User: What surface does this 67-residue minibinder cover on its target, a ubiquitin-like domain-containing protein from Kwoniella?

Target: MSPNKEIQVTLYEIKRVENGRPVCDNKPYPSTIRMNEKLEMLFNKWQKEREPETPLREFEFLLYQRRHDEPETGMTSGGGQSPNKGAIRLKGDQTPEQVHMQDGARIFVKREDLQCSTEQEPQVA

Starting binder: QELIFSFDDEEDTEISLEIMEVLYGENAPEVMLEIFKKNGSPILNRFAKKYYPKYADEFERIYRARQ

The two are predicted to dock like this:
Amino acid sequence: MSPNKEIQVTLYEIKRVENGRPVCDNKPYPSTIRMNEKLEMLFNKWQKEREPETPLREFEFLLYQRRHDEPETGMTSGGGQSPNKGAIRLKGDQTPEQVHMQDGARIFVKREDLQCSTEQEPQVA
Amino acid sequence: QELIFSFDDEEDTEISLEIMEVLYGENAPEVMLEIFKKNGSPILNRFAKKYYPKYADEFERIYRARQ
């Protein structure tokens, strides 16, 4: 577990929520970050490239990662998830090491004021 | 083009519910009930009961009504 280790991450911007599903743009943002690097470096890079007209403080960043190598065996599904929550809010002054970020982590980005709508009845394409 | 998460996939369903908790907070169970009225997914049913066990009987009733 090297603090200089570089991991790959991908950011997905949530544009809206429909029927309980996040709807993201189709332009995932692959990037890298060192385990000891502050997340704000990554967030600033994303913001400058993808949303330069919206201040960074108007976005929330949610870490999602599933620990494939750990919970599938011997773990009760459901109840005991305190340290391994699926999604957590990230802060710019944290590092991947501090939040136990894994290689391949997915970060979902949304505006703080994102309106969440349940899709209208019965929306058929 | 857009990326949409499927209720027929366990990881996609987990992602959707984790994000729902963040987005809706204390209102998430009410939103989940509305989603259930429109979806008959067994995976969604299992995960919704896990996340909101207080509403499990209501989720099951709605799920069975859609069978």

Reply: It covers several strands and neighboring loops. Its opening loop follows target residues P22 to C24, while its first helix lies across target L62, Y64 and F108. All structures and outcomes here are computed, not measured. Each variant modifies the incumbent, the best design so far.

User: Does Q1N/F7Y leave binding intact?

Reply: Yes, predicted binding improves, and both opening-loop replacements carry forward. Tyrosine keeps phenylalanine's contact with target R21, and its hydroxyl adds a hydrogen bond to the G20 backbone. Binder N1 bonds to target N26 backbone to backbone. The pose also shifts, so credit is uncertain.

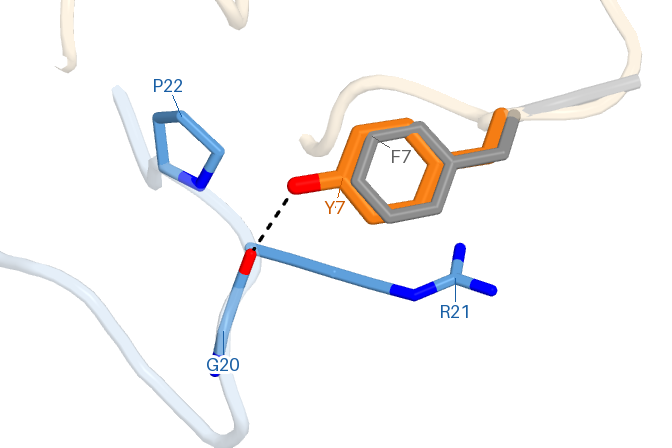
F7Y overlaid near target G20, R21 and P22, with the old side chain gray, the new orange and target residues blue. The close-ups each come from a single predicted structure, whose polar contacts are dashed; a bond that most other predictions lack is treated as absent in the text.

User: What's the binding outcome of L3F/E18Y?

Reply: A predicted reduction. Loop residue 3 still touches target Y12 and C24. In the first helix, neutral tyrosine trades glutamate's salt bridge with target R106 for a hydrogen bond to the L63 backbone, possibly a poor exchange.

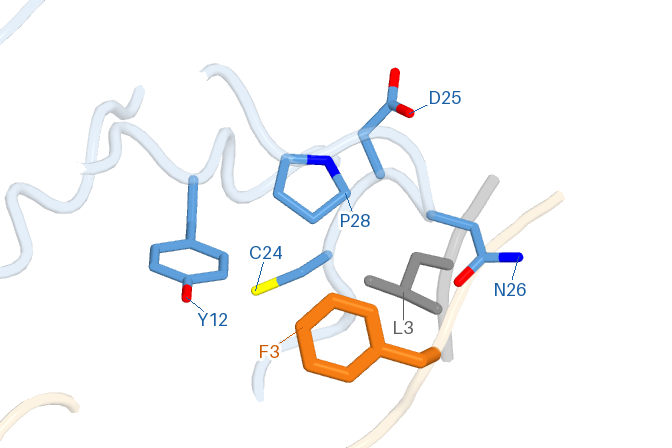
L3F beside target Y12, C24 and D25.

User: Is I19S/L23E predicted to strengthen or weaken binding?

Reply: To weaken it greatly, with no reliable pose. In the incumbent's first helix, I19 meets target I14, P22 and F108, and L23 meets I14, K110 and C116. Polar replacements probably suit this largely hydrophobic patch poorly.

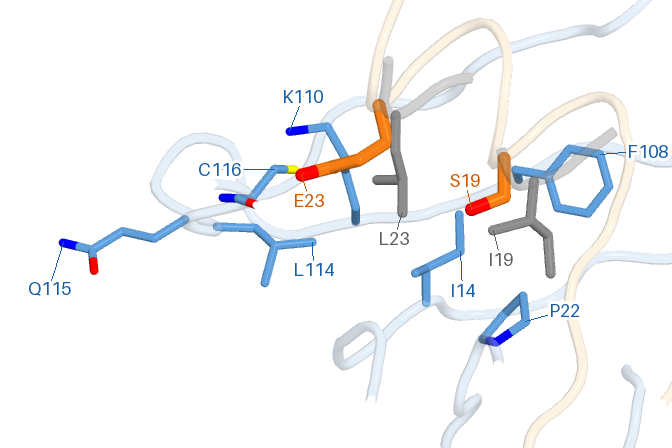
I19S/L23E laid onto the earlier pose, near target I14, F108 and K110.

User: Does binding get worse or better with L3K/E18D?

Reply: Worse, the predictions suggest. Lysine keeps the backbone bond to target C24 but loses leucine's nonpolar contacts with Y12, C24 and P28. Aspartate, shorter than glutamate, lacks the salt bridge to target R106.

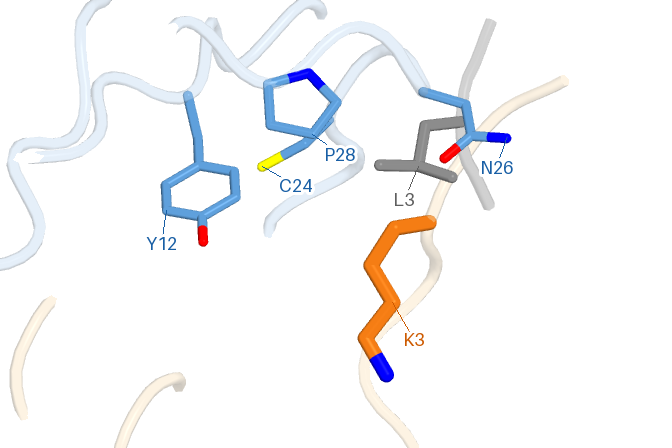
L3K near target Y12, C24 and P28.

User: Does L3F/Y24L undermine what the incumbent does well?

Reply: Yes, predicted binding falls. Phenylalanine retains target Y12 and C24 but swaps P28 for D25 and N26, while first-helix residue 24 still touches target C116. The pose shifts, with no obvious cause for the decline.

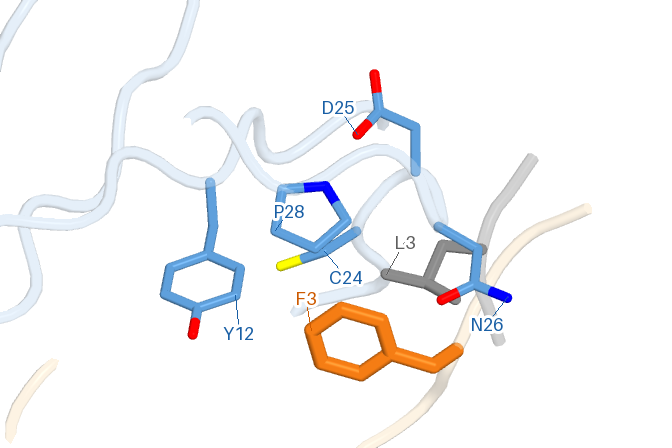
L3F among target Y12, C24 and N26.

User: Claim: Y7N/V22F/L23M binds better than the incumbent. Agree or disagree?

Reply: Disagree; it is predicted to be far worse and has no dependable pose. Binder Y7 loses the ring that meets target R21. Phenylalanine may crowd valine's site against target L62 and F108, and methionine may fit differently by K110.

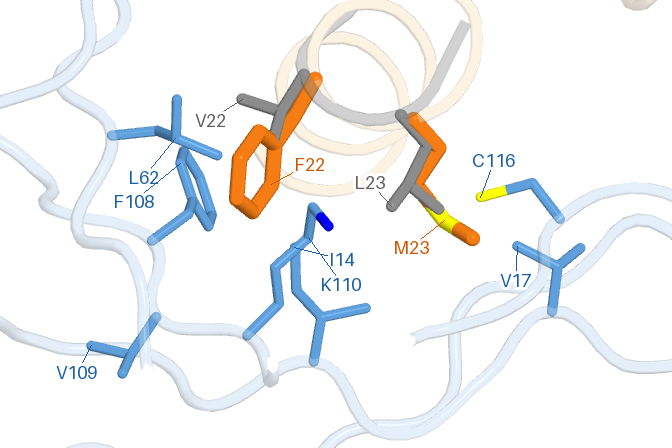
V22F/L23M laid onto the earlier pose, near target L62, F108 and K110.

User: Does S6Y/Y7D leave binding intact?

Reply: No, it impairs predicted binding. Loop residue 6, previously free, only grazes target N26, while aspartate loses tyrosine's contacts with G20 and R21. Binder L3 also loses packing, suggesting a loosened loop.

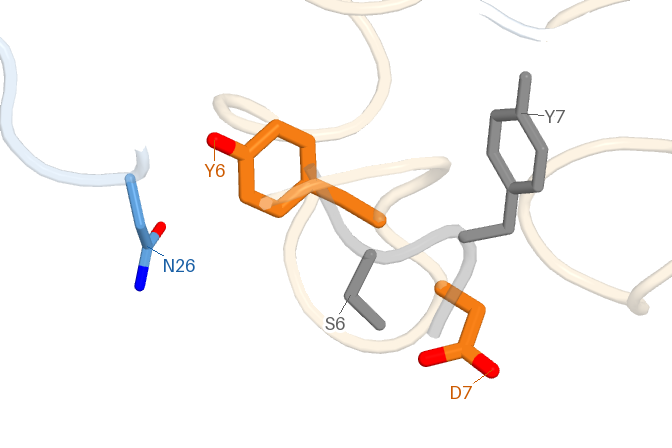
S6Y/Y7D overlaid near target N26.

User: What's the binding outcome of E2M/K50S?

Reply: No meaningful predicted shift, so the incumbent stays. Loop residue 2 loses its salt bridge to target R16, while serine in the third helix replaces a like-charge encounter with target R66 by a hydrogen bond. These effects may cancel.

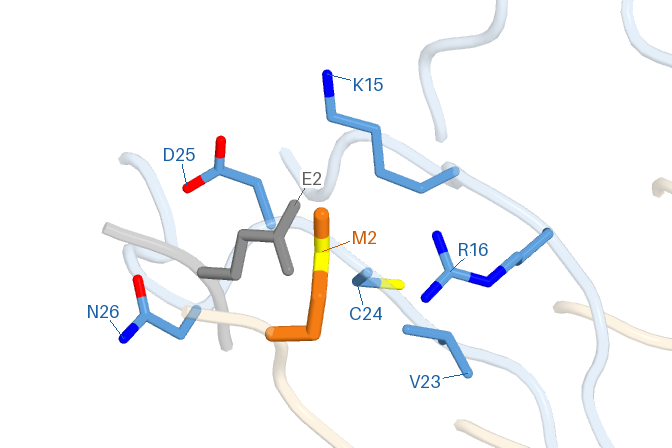
E2M near target K15, R16 and V23.

User: Is E21D/I35V predicted to strengthen or weaken binding?

Reply: To strengthen it, and both carry forward. First-helix residue 21 leaves target Y64 and brushes K85; second-helix residue 35 moves from target G20 to N19. The shorter side chains may let the binder resettle, as its F5 gains target F108 and its Y7 bonds to the target's N19 backbone.

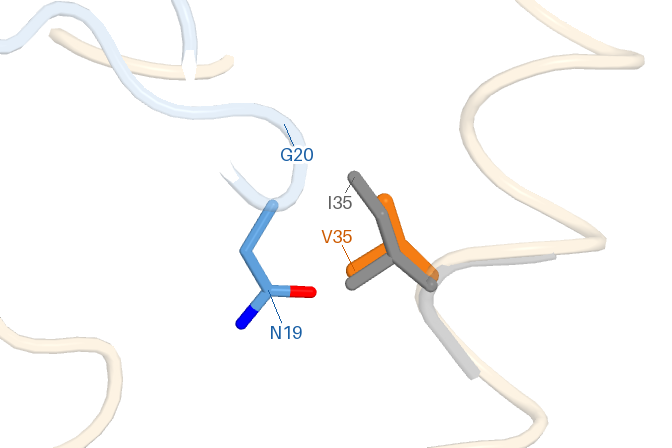
I35V overlaid beside target N19 and G20.

User: Does binding get worse or better with E18A/V22T/N39H?

Reply: Better, by prediction, making this the incumbent. Alanine bonds backbone to backbone with target A87. Threonine keeps valine's contacts with target L62 and R89 and adds a hydrogen bond to A87's backbone. Small side chains may let the helix nestle against this loop. Second-helix H39 rests on target N19, replacing a hydrogen bond.

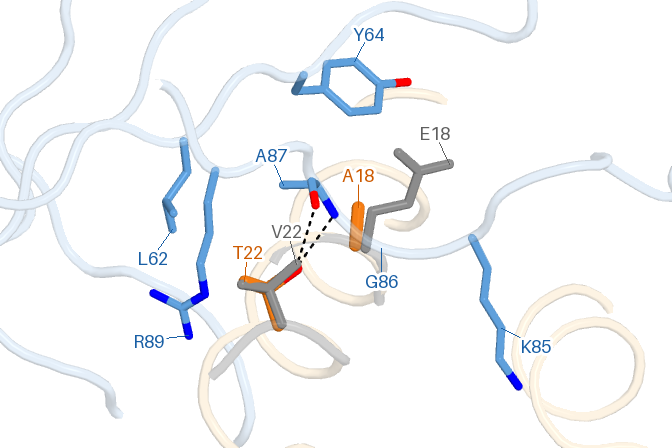
E18A/V22T near target L62, A87 and R89.

User: Does L3F/E14W undermine the incumbent's strengths?

Reply: Yes, predicted binding drops sharply. Phenylalanine keeps leucine's contacts, but tryptophan in the first helix loses glutamate's hydrogen bond to target Y64 and salt bridge to R66. Packing alone seems a poor substitute.

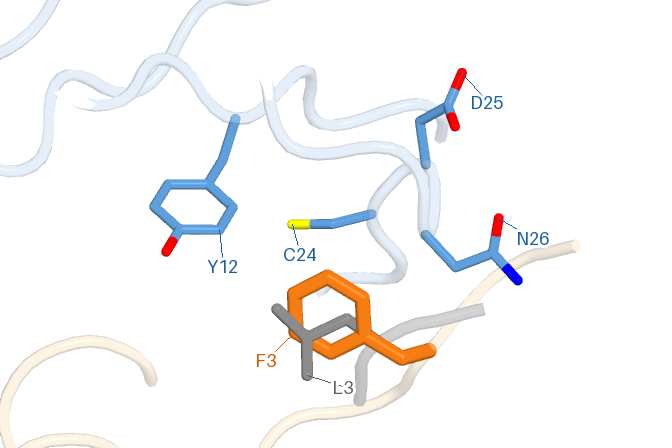
L3F against target Y12, C24 and D25.

User: Claim: E11Y/Y24T beats the incumbent. Agree or disagree?

Reply: Disagree; modelled binding is much worse. First-helix residue 11 gives up a salt bridge with target R106 to lie against R66. Threonine, probably too short, loses tyrosine's hydrogen bonds to the target backbone at C116 and S117.

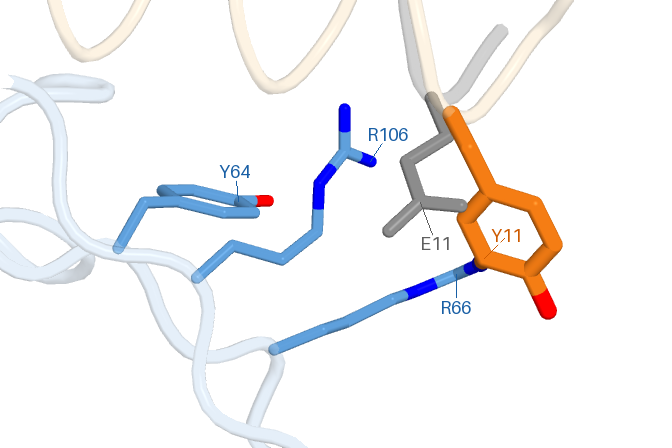
E11Y near target Y64, R66 and R106.

User: Does I4Y/Y52Q leave binding intact?

Reply: No, predicted binding suffers badly. Loop residue 4 gains a hydrogen bond to target R16 but leaves R21, and residue 52, in a later loop, loses its faint touch on target K85. Binder M20, T22 and H39 also shed contacts, which may contribute.

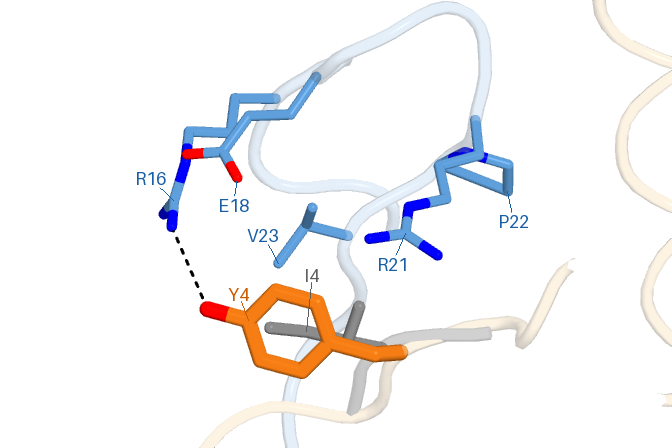
I4Y beside target R16, R21 and V23.

User: What's the binding outcome of I4M/V35L?

Reply: A large predicted reduction. Residue 4 still meets target R21 and V23, and residue 35 target N19, so their contacts don't explain it. Elsewhere, binder I15 and I19 lose target R106 and L62, respectively.

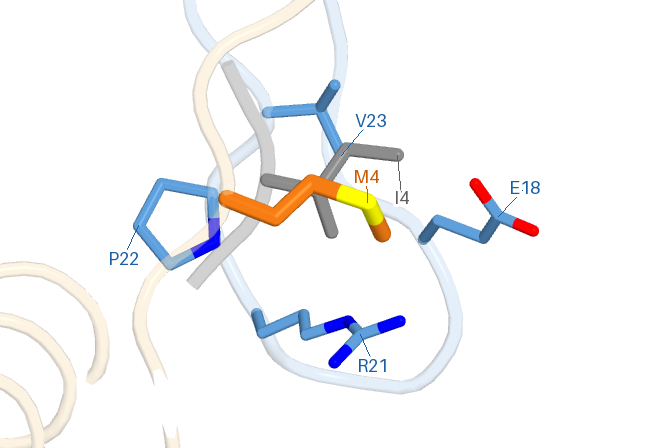
I4M beside target R21 and V23.

User: Is E14K/L23P predicted to strengthen or weaken binding?

Reply: To weaken it severely. Lysine reverses the charge facing target R66, losing that salt bridge and the Y64 hydrogen bond. Proline loses leucine's contacts with target K110 and C116 and may distort the helix.

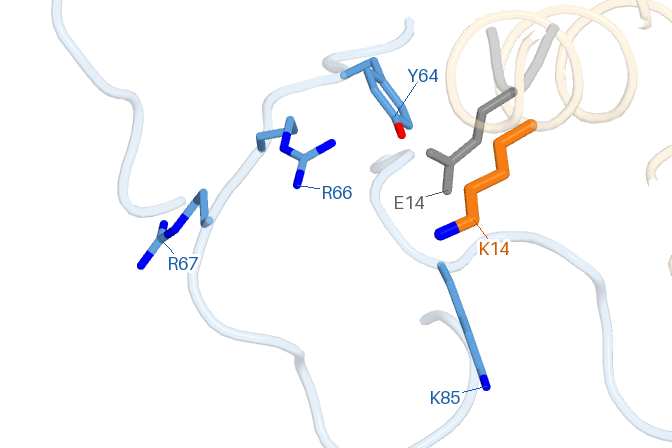
E14K near target Y64 and R66.

User: Does binding get worse or better with E10P/S16R?

Reply: Much worse, by prediction. Both sit in the first helix. Arginine touches more target residues than serine but brings positive charge beside target R21, suggesting repulsion. Residue 10 has no steady contact either way, though proline could alter the backbone.

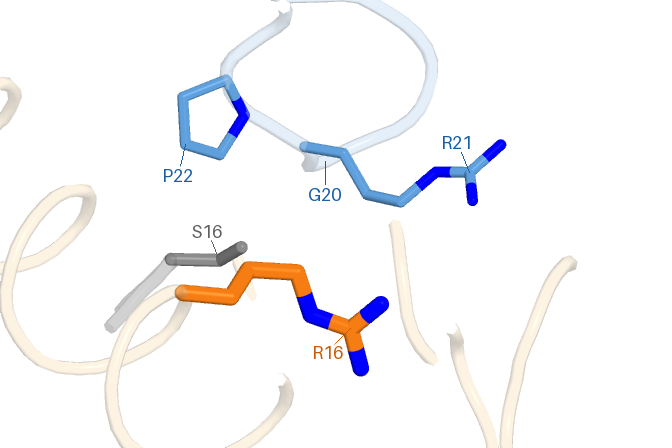
S16R beside target G20, R21 and P22.

User: Does E30L/F36M undermine what the incumbent does well?

Reply: No, predicted binding improves, and both are kept. Neither second-helix position steadily touches the target, before or after. Binder D21 gains packing against target K85, but the contacts leave the improvement largely unexplained.

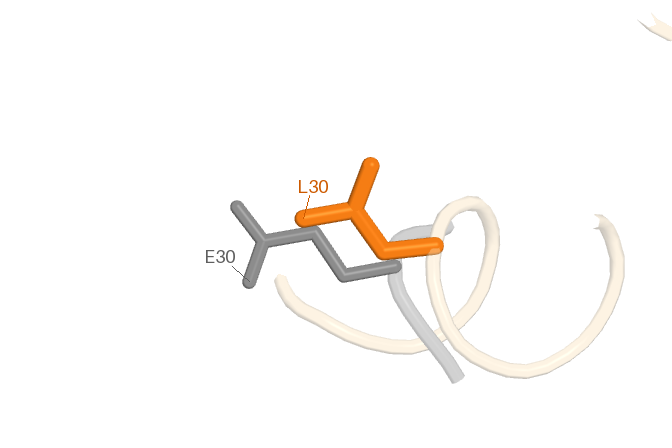
E30L, with no target residue close enough to draw.

User: Claim: A18E/V35I/H39N binds better than the incumbent. Agree or disagree?

Reply: Disagree; these reversions are predicted to bind far worse. Glutamate regains the salt bridge to target R106 but loses the A87 backbone bond. Isoleucine moves from target N19 to G20, and asparagine only skims N19, which histidine hydrogen-bonds in the incumbent. The restored salt bridge apparently cannot compensate.

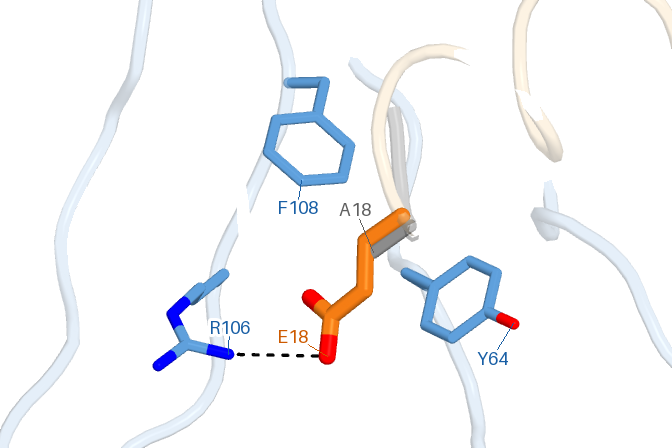
A18E overlaid near target Y64, R106 and F108.

User: Which design is best overall, and what does this target want?

Reply: The best carries Q1N/F7Y/E18A/E21D/V22T/E30L/I35V/F36M/N39H and is predicted to bind far better than the start.

Final binder: NELIFSYDDEEDTEISLAIMDTLYGENAPLVMLEVMKKHGSPILNRFAKKYYPKYADEFERIYRARQ

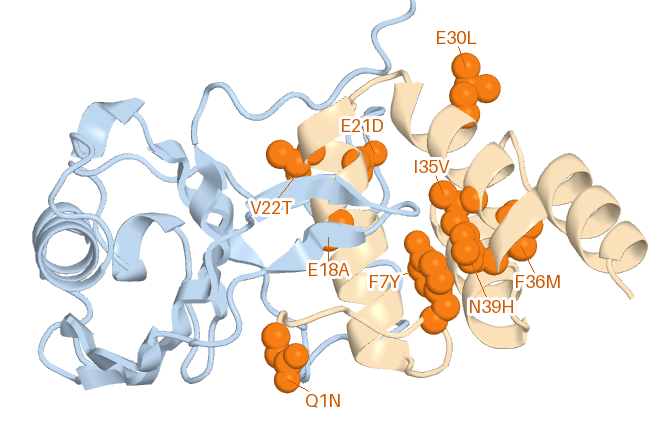
The final complex, target pale blue and binder pale orange, with changed side chains as orange spheres.

Because replacements come in groups, single-position preferences are inferences. In the binder's opening loop, the predictions favor hydrophobic L3, I4 and F5 along the target's R21 to C24 strand, with Y7 bonding to the adjacent backbone.

In the first helix, they favor acidic E11 and E14 facing target R106 and R66, nonpolar I15 and I19 over target F108, and small A18 and T22 beside target A87. Binder L23 and Y24 supply packing against target K110 and C116, while compact V35 and hydrogen-bonding H39 meet target N19.

The predictions disfavor variants with phenylalanine or lysine at binder position 3, polar residues at 19 and 23, bulk at 22, positive charge at 16, or loss of the acids at 11 and 14.